The target is ribosome-binding factor A from Candidatus Acetothermia bacterium.

Target sequence: MNPRVKARIEAEIQRELSDIIATELRDPVLKEFLPDIVGVELSANGQRATVYVFAGDEALREAVLSALARDAGFLRTELAHRMDLRRVPTLRFAWEDPLKRWPL

Starting nanobody, numbered sequentially along the chain: QVQLVESGGGLVQAGGSLRLSCAASGSTFGDSASGWYRQAPGKQRELVATIIDEYLIIYADSVKGRFTISRDNAKNTVYLQMNSLKPEDTAVYYCRHSEDISYRYLPYWGQGTQVTVSS

Modelled complex:
């Protein structure tokens, strides 16, 4: 995939998925502890996206990731409705403290 | 209009126990989130424990196995049983309760209760 096209798609996924999580989910964990998307990494063939999230407290890692995993099908479906992609990637979620993403 | 009143704080020796209570007045929240946060001097407020929808419970790693959150819906009260207390647990403890308003929760906070653990 062209690196510029990849970066554009990653930015669109980050924007659209953030809005879907904030405004369309009824999962009580995600309503109480709304995670931030801190990055998106699209695979070279565009079939998979790794979505990096953080919710401010390490204690929330397991609960937030589990909630996102159980909602991944819904999130992918809503993402498909918002984006004009030939193939919508499958979503995988990972935890990333943004302060630790750029060590000194 | 919801008001939260914490009680049960105080001074206790290390190894001791306290039970915090947070009574909600106004309206019943039903299936909502209730929790306890704490703030020690010079630190940011941190999550201690939360209970969501009567069955999902989350604890901070520092309190797992020592603290237990529970809720009595008949009394609109959430509890924190704190066992094996350590000086590091010294903080103001705040009750949080979240009202379901569709796609998000509207949070309410108590005034806080002091817990002091002496060695």
């Amino acid at each position: 995939m062209n690196p510029r096209v990849k970066a554009r798609i990653e930015a669109e996924i980050q924007r659209e998925l953030s809005d879907i999580i904030a405004t369309e989910l009824r999962d009580p964990v995600l309503k109480e502890f709304l995670p931030d998307i801190v990055g998106v990494e699209l695979s070279a063939n565009g079939q998979r996206a790794t979505v990096y999230v953080f919710a401010g407290d390490e204690a929330l890692r397991e609960a937030v990731l589990s909630a996102l995993a159980r909602d991944a099908g819904f999130l992918r479906t809503e993402l498909a409705h918002r984006m004009d992609l030939r193939r919508v990637p499958t979503l995988r979620f990972a935890w990333e403290d943004p302060l630790k993403r750029w060590p000194l | 209009q919801v008001q939260l009143v914490e009680s049960g704080g105080g001074l206790v020796q290390a190894g001791g126990s306290l039970r915090l209570s947070c009574a909600a007045s106004g309206s019943t929240f039903g299936d909502s989130a209730s929790g306890w946060y704490r703030q020690a001097p010079g630190k940011q407020r941190e999550l201690v424990a939360t209970i969501i929808d009567e069955y999902l419970i989350i604890y901070a790693d520092s309190v797992k196995g020592r603290f237990t959150i529970s809720r009595d819906n008949a009394k609109n009260t959430v509890y924190l049983q704190m066992n094996s207390l350590k000086p590091e647990d010294t903080a103001v403890y705040y009750c949080r309760h979240s009202e379901d308003i569709s796609y998000r929760y509207l949070p309410y906070w108590g005034q806080g209760t002091q817990v002091t653990v002496s060695s």

Every structure here, and every verdict on whether a change improves, weakens or maintains binding, is computed rather than measured.

With the starting nanobody as the baseline, what follows from threonine in place of Asp53 in CDR2 and arginine in place of Glu99 in CDR3?

Result: The variant ranks about the same, and neither substitution is kept. Thr53 rests against the target's Pro28, which aspartate only grazes, while position 99 makes no lasting contact either way. The binder's Ile52 shifts from the target's Glu32 to Phe33, and its Ile58 leaves Phe33, so contacts seem merely to be traded.

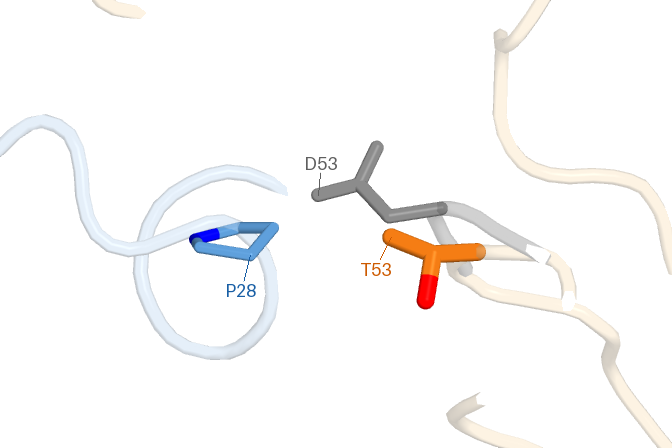
Threonine in place of Asp53 beside the target's Pro28, with the old side chain gray, the new one orange and target residues blue. Dashes in these pictures mark polar contacts in a single prediction; a bond that most other predictions lack is treated as absent in the text.

How does CDR3 take tyrosine in place of Asp100 and arginine in place of Tyr105?

Result: A far weaker binder is expected, and the baseline stays. Asp100 forms a salt bridge with the target's Lys31, and Tyr105 lies against Pro28, Lys31 and Glu32. The variant has no reliable modelled position on the target. Exchanging an acid and a ring for a neutral residue and a positive charge may suit Lys31 poorly.

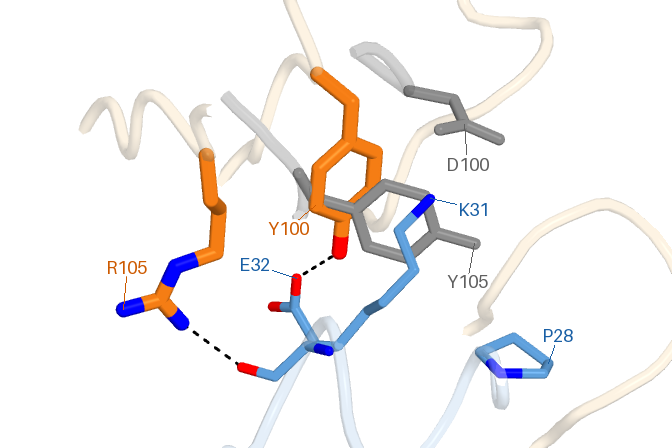
Arginine in place of Tyr105 and tyrosine in place of Asp100, with the target's Pro28, Lys31 and Glu32.

What about serine in place of Gly30 in CDR1 and tryptophan in place of Tyr105?

Result: This variant ranks better and becomes the baseline, carrying both substitutions forward. Trp105 covers the same target residues as tyrosine, Pro28, Lys31 and Glu32, and adds a hydrogen bond to Glu32. Its broad ring and NH donor plausibly explain the gain, since position 30 has no stable contact before or after, though neither change is tested alone. Meanwhile the binder's Ile52 moves from Glu32 to Phe33, and its Ser102 loses a backbone hydrogen bond to Lys31.

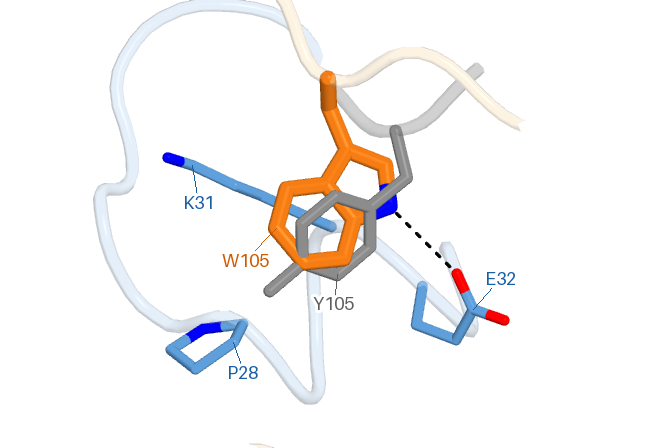
Tryptophan in place of Tyr105, with the target's Pro28, Lys31 and Glu32.

What is the effect of valine in place of Ile52 in CDR2 and isoleucine in place of Asp100?

Result: The ranking is essentially unchanged, as is the baseline. The smaller Val52 still reaches the target's nonpolar Pro28, Val29 and Phe33. Ile100 gives up the salt bridge to Lys31 and finds nothing to replace it, which suggests that this charge pair is dispensable.

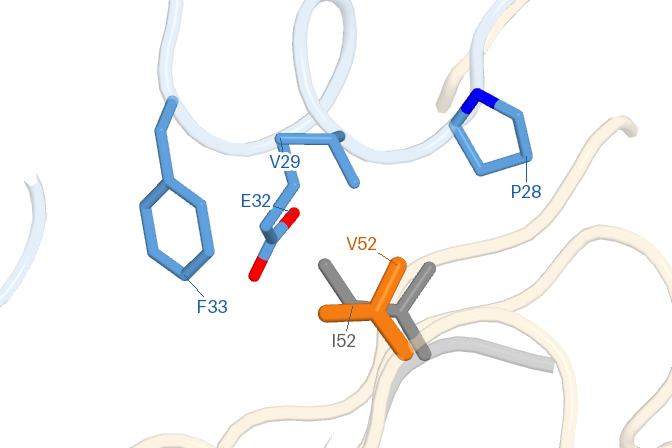
Valine in place of Ile52, with the target's Pro28, Val29, Glu32 and Phe33.

How does the design fare with valine in place of Ala33 in CDR1 and phenylalanine in place of Leu56 in CDR2?

Result: The pair is expected to hurt and is dropped. Val33 keeps alanine's contact with the target's Glu32 and adds Pro28. Leu56 only brushes the target's Val29 and Ala63, whereas Phe56 settles on Ala63, and the binder's Ile52 loses Phe33. The bulky ring may disturb the fit of CDR2, but the contacts give no clear cause.

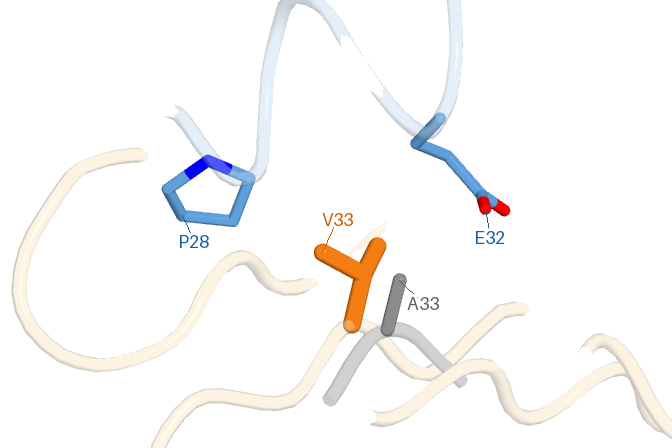
Valine in place of Ala33, with the target's Pro28 and Glu32.

And with glycine in place of Ala33 and isoleucine in place of Leu56?

Result: The variant ranks far worse and is set aside. Without a methyl group, position 33 hardly reaches the target's Glu32, although Ile56 now presses on Pro28 and Val29. The binder's Ile52 swaps Val29 for Glu32, and its framework Leu47 gains a backbone hydrogen bond to the target's Asp57. Perhaps more important, Trp105 loses both Pro28 and its hydrogen bond to Glu32.

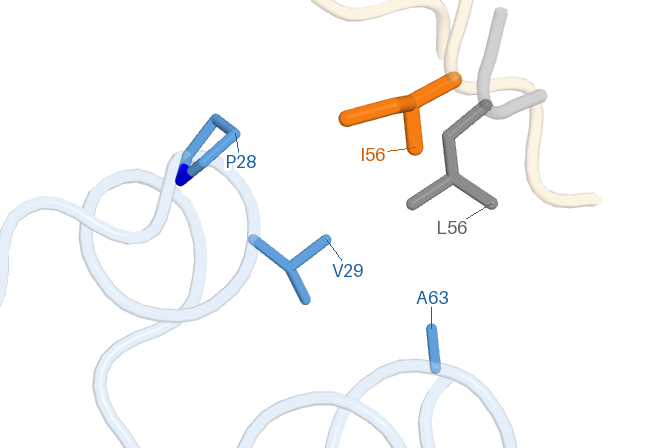
Isoleucine in place of Leu56, with the target's Pro28, Val29 and Ala63.

What comes of isoleucine in place of Thr50 and serine in place of Ile52 in CDR2, with asparagine in place of Arg96 and tyrosine in place of Asp100 in CDR3?

Result: Predicted binding falls sharply, so none is kept. In the baseline, Thr50 touches the target's Phe33, Ile52 covers Pro28, Val29 and Phe33, and Arg96 and Asp100 pair with Glu32 and Lys31. No dependable arrangement emerges for the variant, possibly because it sheds nonpolar cover and both salt bridges at once.

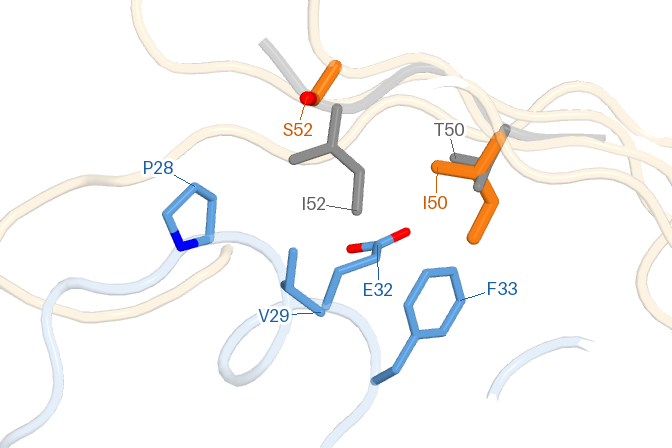
Serine in place of Ile52 and isoleucine in place of Thr50, overlaid on the baseline's pose, with the target's Pro28, Val29, Glu32 and Phe33.

What happens with phenylalanine in place of Asp53 and, in CDR3, isoleucine in place of Ser98?

Result: The design ranks much worse, and the baseline holds. Asp53 only skims the target's Pro28, but Ser98 hydrogen-bonds to Glu32, which an isoleucine side chain cannot do. That loss is a likely contributor, although the variant's placement is too uncertain to show new contacts.

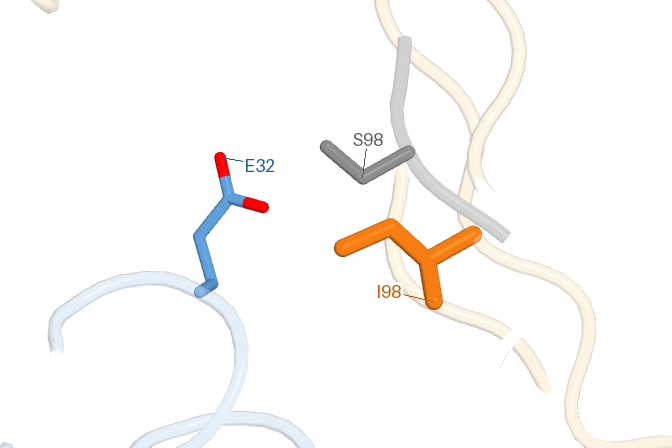
Isoleucine in place of Ser98, with the target's Glu32.

How do threonine in place of Ile52, valine in place of Ile58 and valine in place of Tyr59, all in CDR2, fare alongside serine in place of Asp100?

Result: Together they are expected to hurt badly and are discarded. Ile58 spans the target's Phe33, Ala59, Leu60 and Ala63, while Tyr59 just brushes Ala59. The variant has no trustworthy fit. Shortening position 58 while making position 52 polar may leave this hydrophobic surface poorly covered.

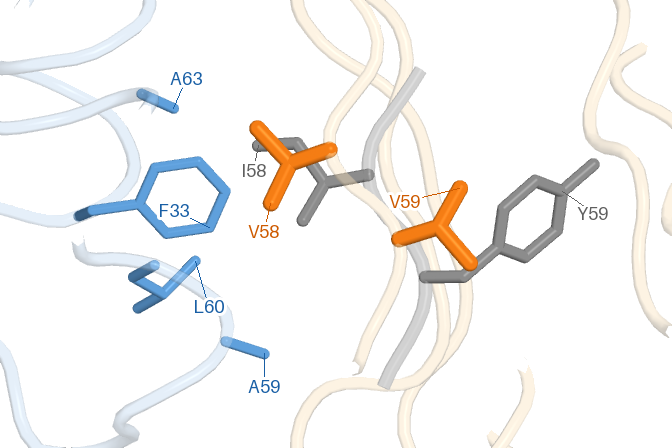
Valine in place of both Ile58 and Tyr59, with the target's Phe33, Ala59, Leu60 and Ala63.

What about methionine in place of Ile52, leucine in place of Ile58, isoleucine in place of Arg96 and serine in place of Asp100?

Result: The variant falls far below the baseline, which stays. Positions 52 and 58 remain hydrophobic but change shape, and the salt bridges to the target's Glu32 and Lys31 become impossible. Where this variant sits is unresolved, so the cost cannot be apportioned.

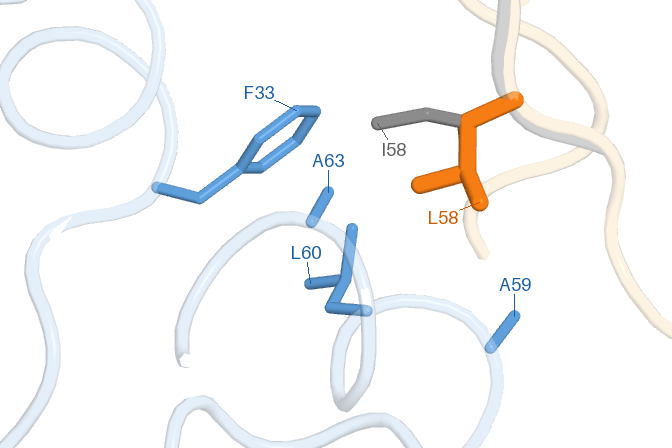
Leucine in place of Ile58, superimposed on the baseline's pose, with the target's Phe33, Ala59, Leu60 and Ala63.

What follows from serine in place of Thr50, threonine in place of Ile52, histidine in place of Tyr59 and threonine in place of Ser98?

Result: A much weaker binder is predicted, and nothing is carried forward. No convincing complex emerges. Positions 50 and 52 both lose nonpolar surface where they meet the target's Phe33, and Thr98, despite keeping a hydroxyl, might crowd Glu32.

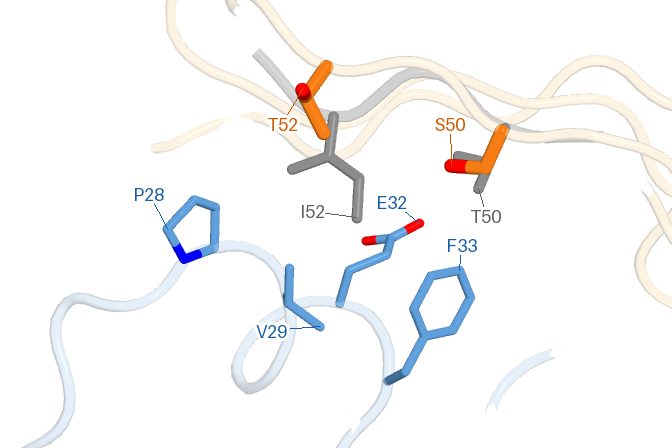
Threonine in place of Ile52 and serine in place of Thr50, overlaid on the baseline's pose, with the target's Pro28, Val29, Glu32 and Phe33.

How does asparagine in place of both Asp53 and Ser98 compare?

Result: It ranks far worse and is not adopted. The variant cannot be placed with confidence. Asparagine can donate a hydrogen bond, but may be too long to reproduce serine's bond to the target's Glu32. The change at position 53, on the edge of the target's Pro28, could also contribute.

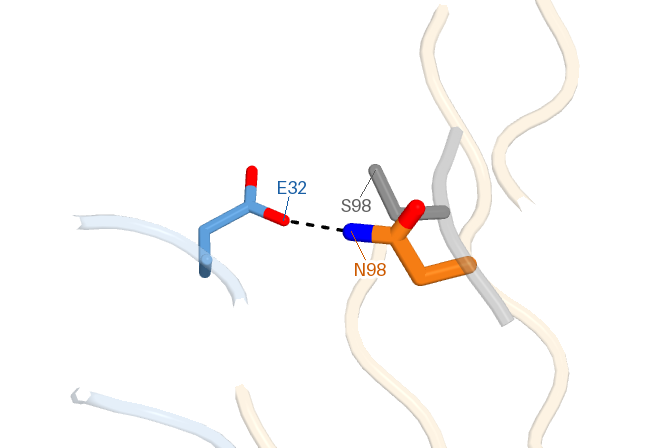
Asparagine in place of Ser98, with the target's Glu32.

What is expected from leucine in place of Ile52, phenylalanine in place of Tyr59, lysine in place of Arg96 and aspartate in place of Ser98?

Result: The set is predicted to hurt greatly, leaving the baseline as it is. Three substitutions are conservative, yet no reliable binding geometry is found. Asp98 would put a negative charge beside the target's Glu32, and lysine may not match arginine's reach toward that same acid.

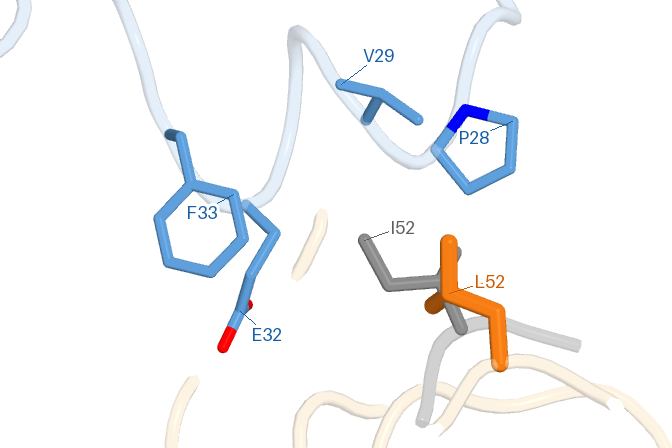
Leucine in place of Ile52, superimposed on the baseline's pose, with the target's Pro28, Val29, Glu32 and Phe33.

What about threonine in place of Ala33, tyrosine in place of both Asp53 and Ile58, and tryptophan in place of Tyr59?

Result: This design ranks much worse and is dropped. Its position on the target is uncertain. All four side chains grow, and a ring at position 58 may not fit where isoleucine lies against the target's Phe33, Ala59, Leu60 and Ala63.

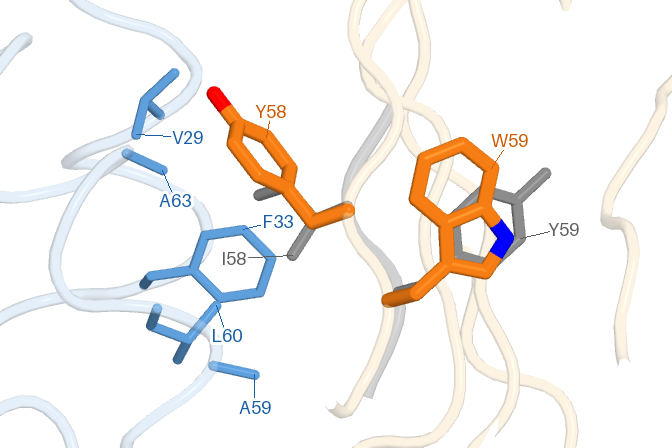
Tyrosine in place of Ile58 and tryptophan in place of Tyr59, with the target's Val29, Phe33, Ala59, Leu60 and Ala63.

How do glutamine in place of Arg96 and phenylalanine in place of Asp100 fare?

Result: A far weaker binder is expected, so the baseline remains. Both salt bridges are removed, and no firm placement is found. Since the bridge to the target's Lys31 was lost earlier without apparent cost, suspicion falls on the one to Glu32, though a ring at position 100 may also be unwelcome.

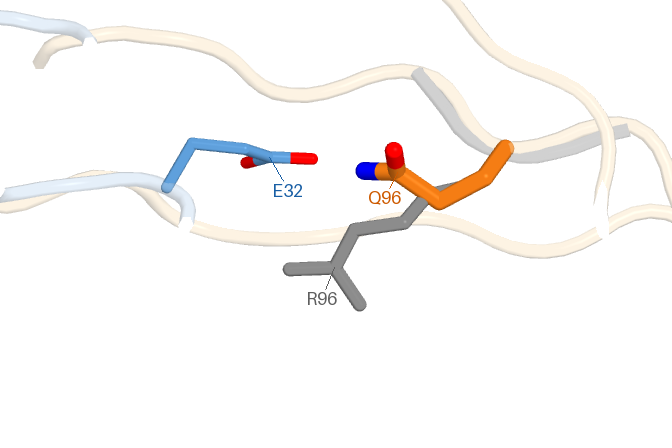
Glutamine in place of Arg96, overlaid on the baseline's pose, with the target's Glu32.

What happens with leucine in place of Ile58 and asparagine in place of Ser98?

Result: The pair ranks far worse and is discarded. There is no dependable model of its contacts. Leucine's different branching could spoil the fit around the target's Leu60, or asparagine could break the bond to Glu32. Each has appeared only in poorly ranked variants, and never alone.

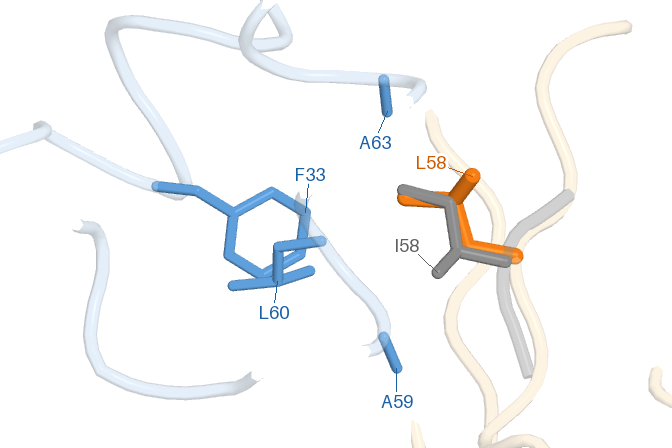
Leucine in place of Ile58, with the target's Phe33, Ala59, Leu60 and Ala63.

How does CDR1 take valine in place of Ala33 and methionine in place of Ser34?

Result: Predicted binding holds about level, and the baseline is unchanged. Val33 touches the target's Glu32 as alanine does, position 34 stays out of regular contact, and the binder's Ile52 loses Phe33. Valine thus seems tolerated, which points to Phe56 as the likelier liability in their earlier pairing.

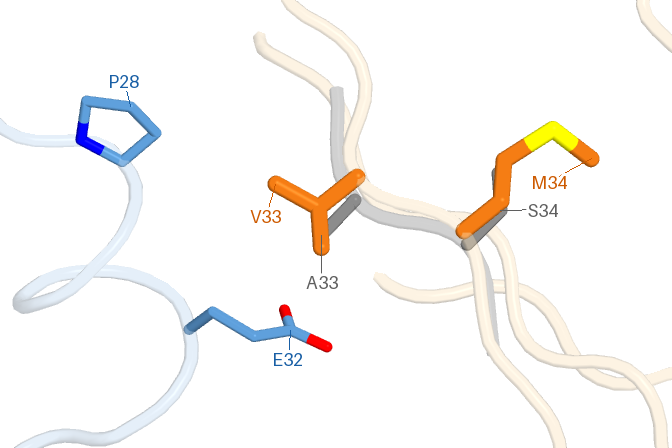
Valine in place of Ala33 and methionine in place of Ser34, with the target's Pro28 and Glu32.

What comes of valine in place of both Ala33 and Ile52, with glycine in place of Tyr103 and alanine in place of Pro107 in CDR3?

Result: A stronger binder is expected, and all four substitutions join the baseline. Val33 adds the target's Pro28 to its contact with Glu32, while Val52 keeps Pro28 and Val29 but releases Phe33. Positions 103 and 107 have no persistent contact in either design. Neither valine improved the ranking in earlier combinations, so the two may complement each other, or the CDR3 changes may act through loop shape.

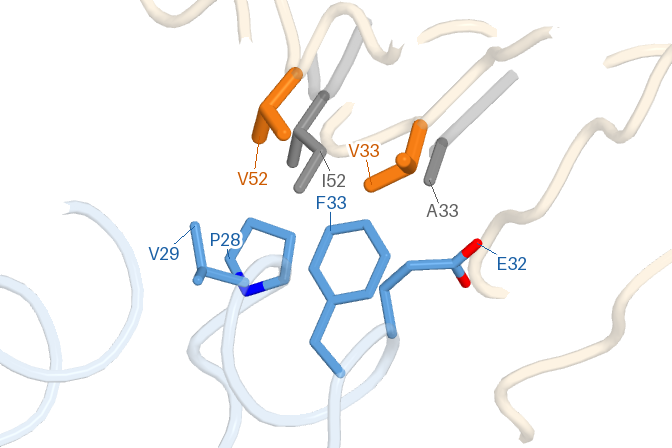
Valine in place of both Ile52 and Ala33, with the target's Pro28, Val29, Glu32 and Phe33.

This variant is the best overall. It carries Ser30, Val33, Val52, Gly103, Trp105 and Ala107 and ranks far better than the start, with moderate confidence in its predicted interface.

Final sequence: QVQLVESGGGLVQAGGSLRLSCAASGSTFSDSVSGWYRQAPGKQRELVATIVDEYLIIYADSVKGRFTISRDNAKNTVYLQMNSLKPEDTAVYYCRHSEDISGRWLAYWGQGTQVTVSS

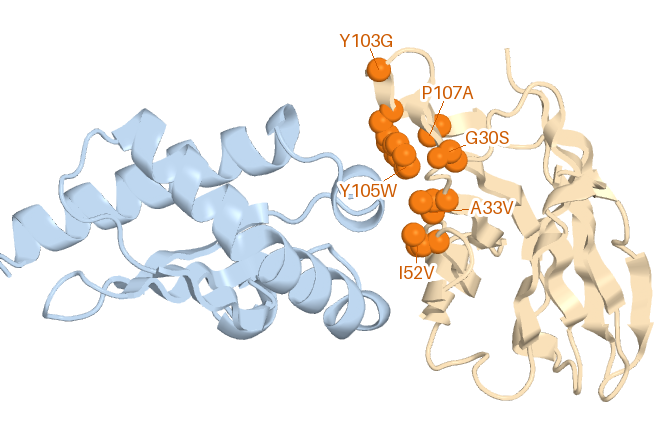
The whole final complex, with the target pale blue, the binder pale orange and side chains that differ from the start as orange spheres.

The predictions favor a binder that surrounds the target's Glu32 with a salt bridge from Arg96 and hydrogen bonds from the small Ser98 and from Trp105, whose ring also covers Pro28 and Lys31. The neighboring helical surface calls for compact, largely nonpolar side chains: valine at binder position 33 against Pro28 and Glu32, valine or isoleucine at 52 against Pro28 and Val29, and Ile58 against Ala59, Leu60 and Ala63. The binder's Leu47 and Thr50 complete the patch on the target's Leu60 and Phe33. A salt bridge to Lys31 appears optional.

The predictions discourage replacing Arg96, Ser98 or Ile58, making position 52 polar, shrinking position 33 to glycine, and putting rings at 56 or 100. All of these were tried only alongside other substitutions, so each caution is an inference.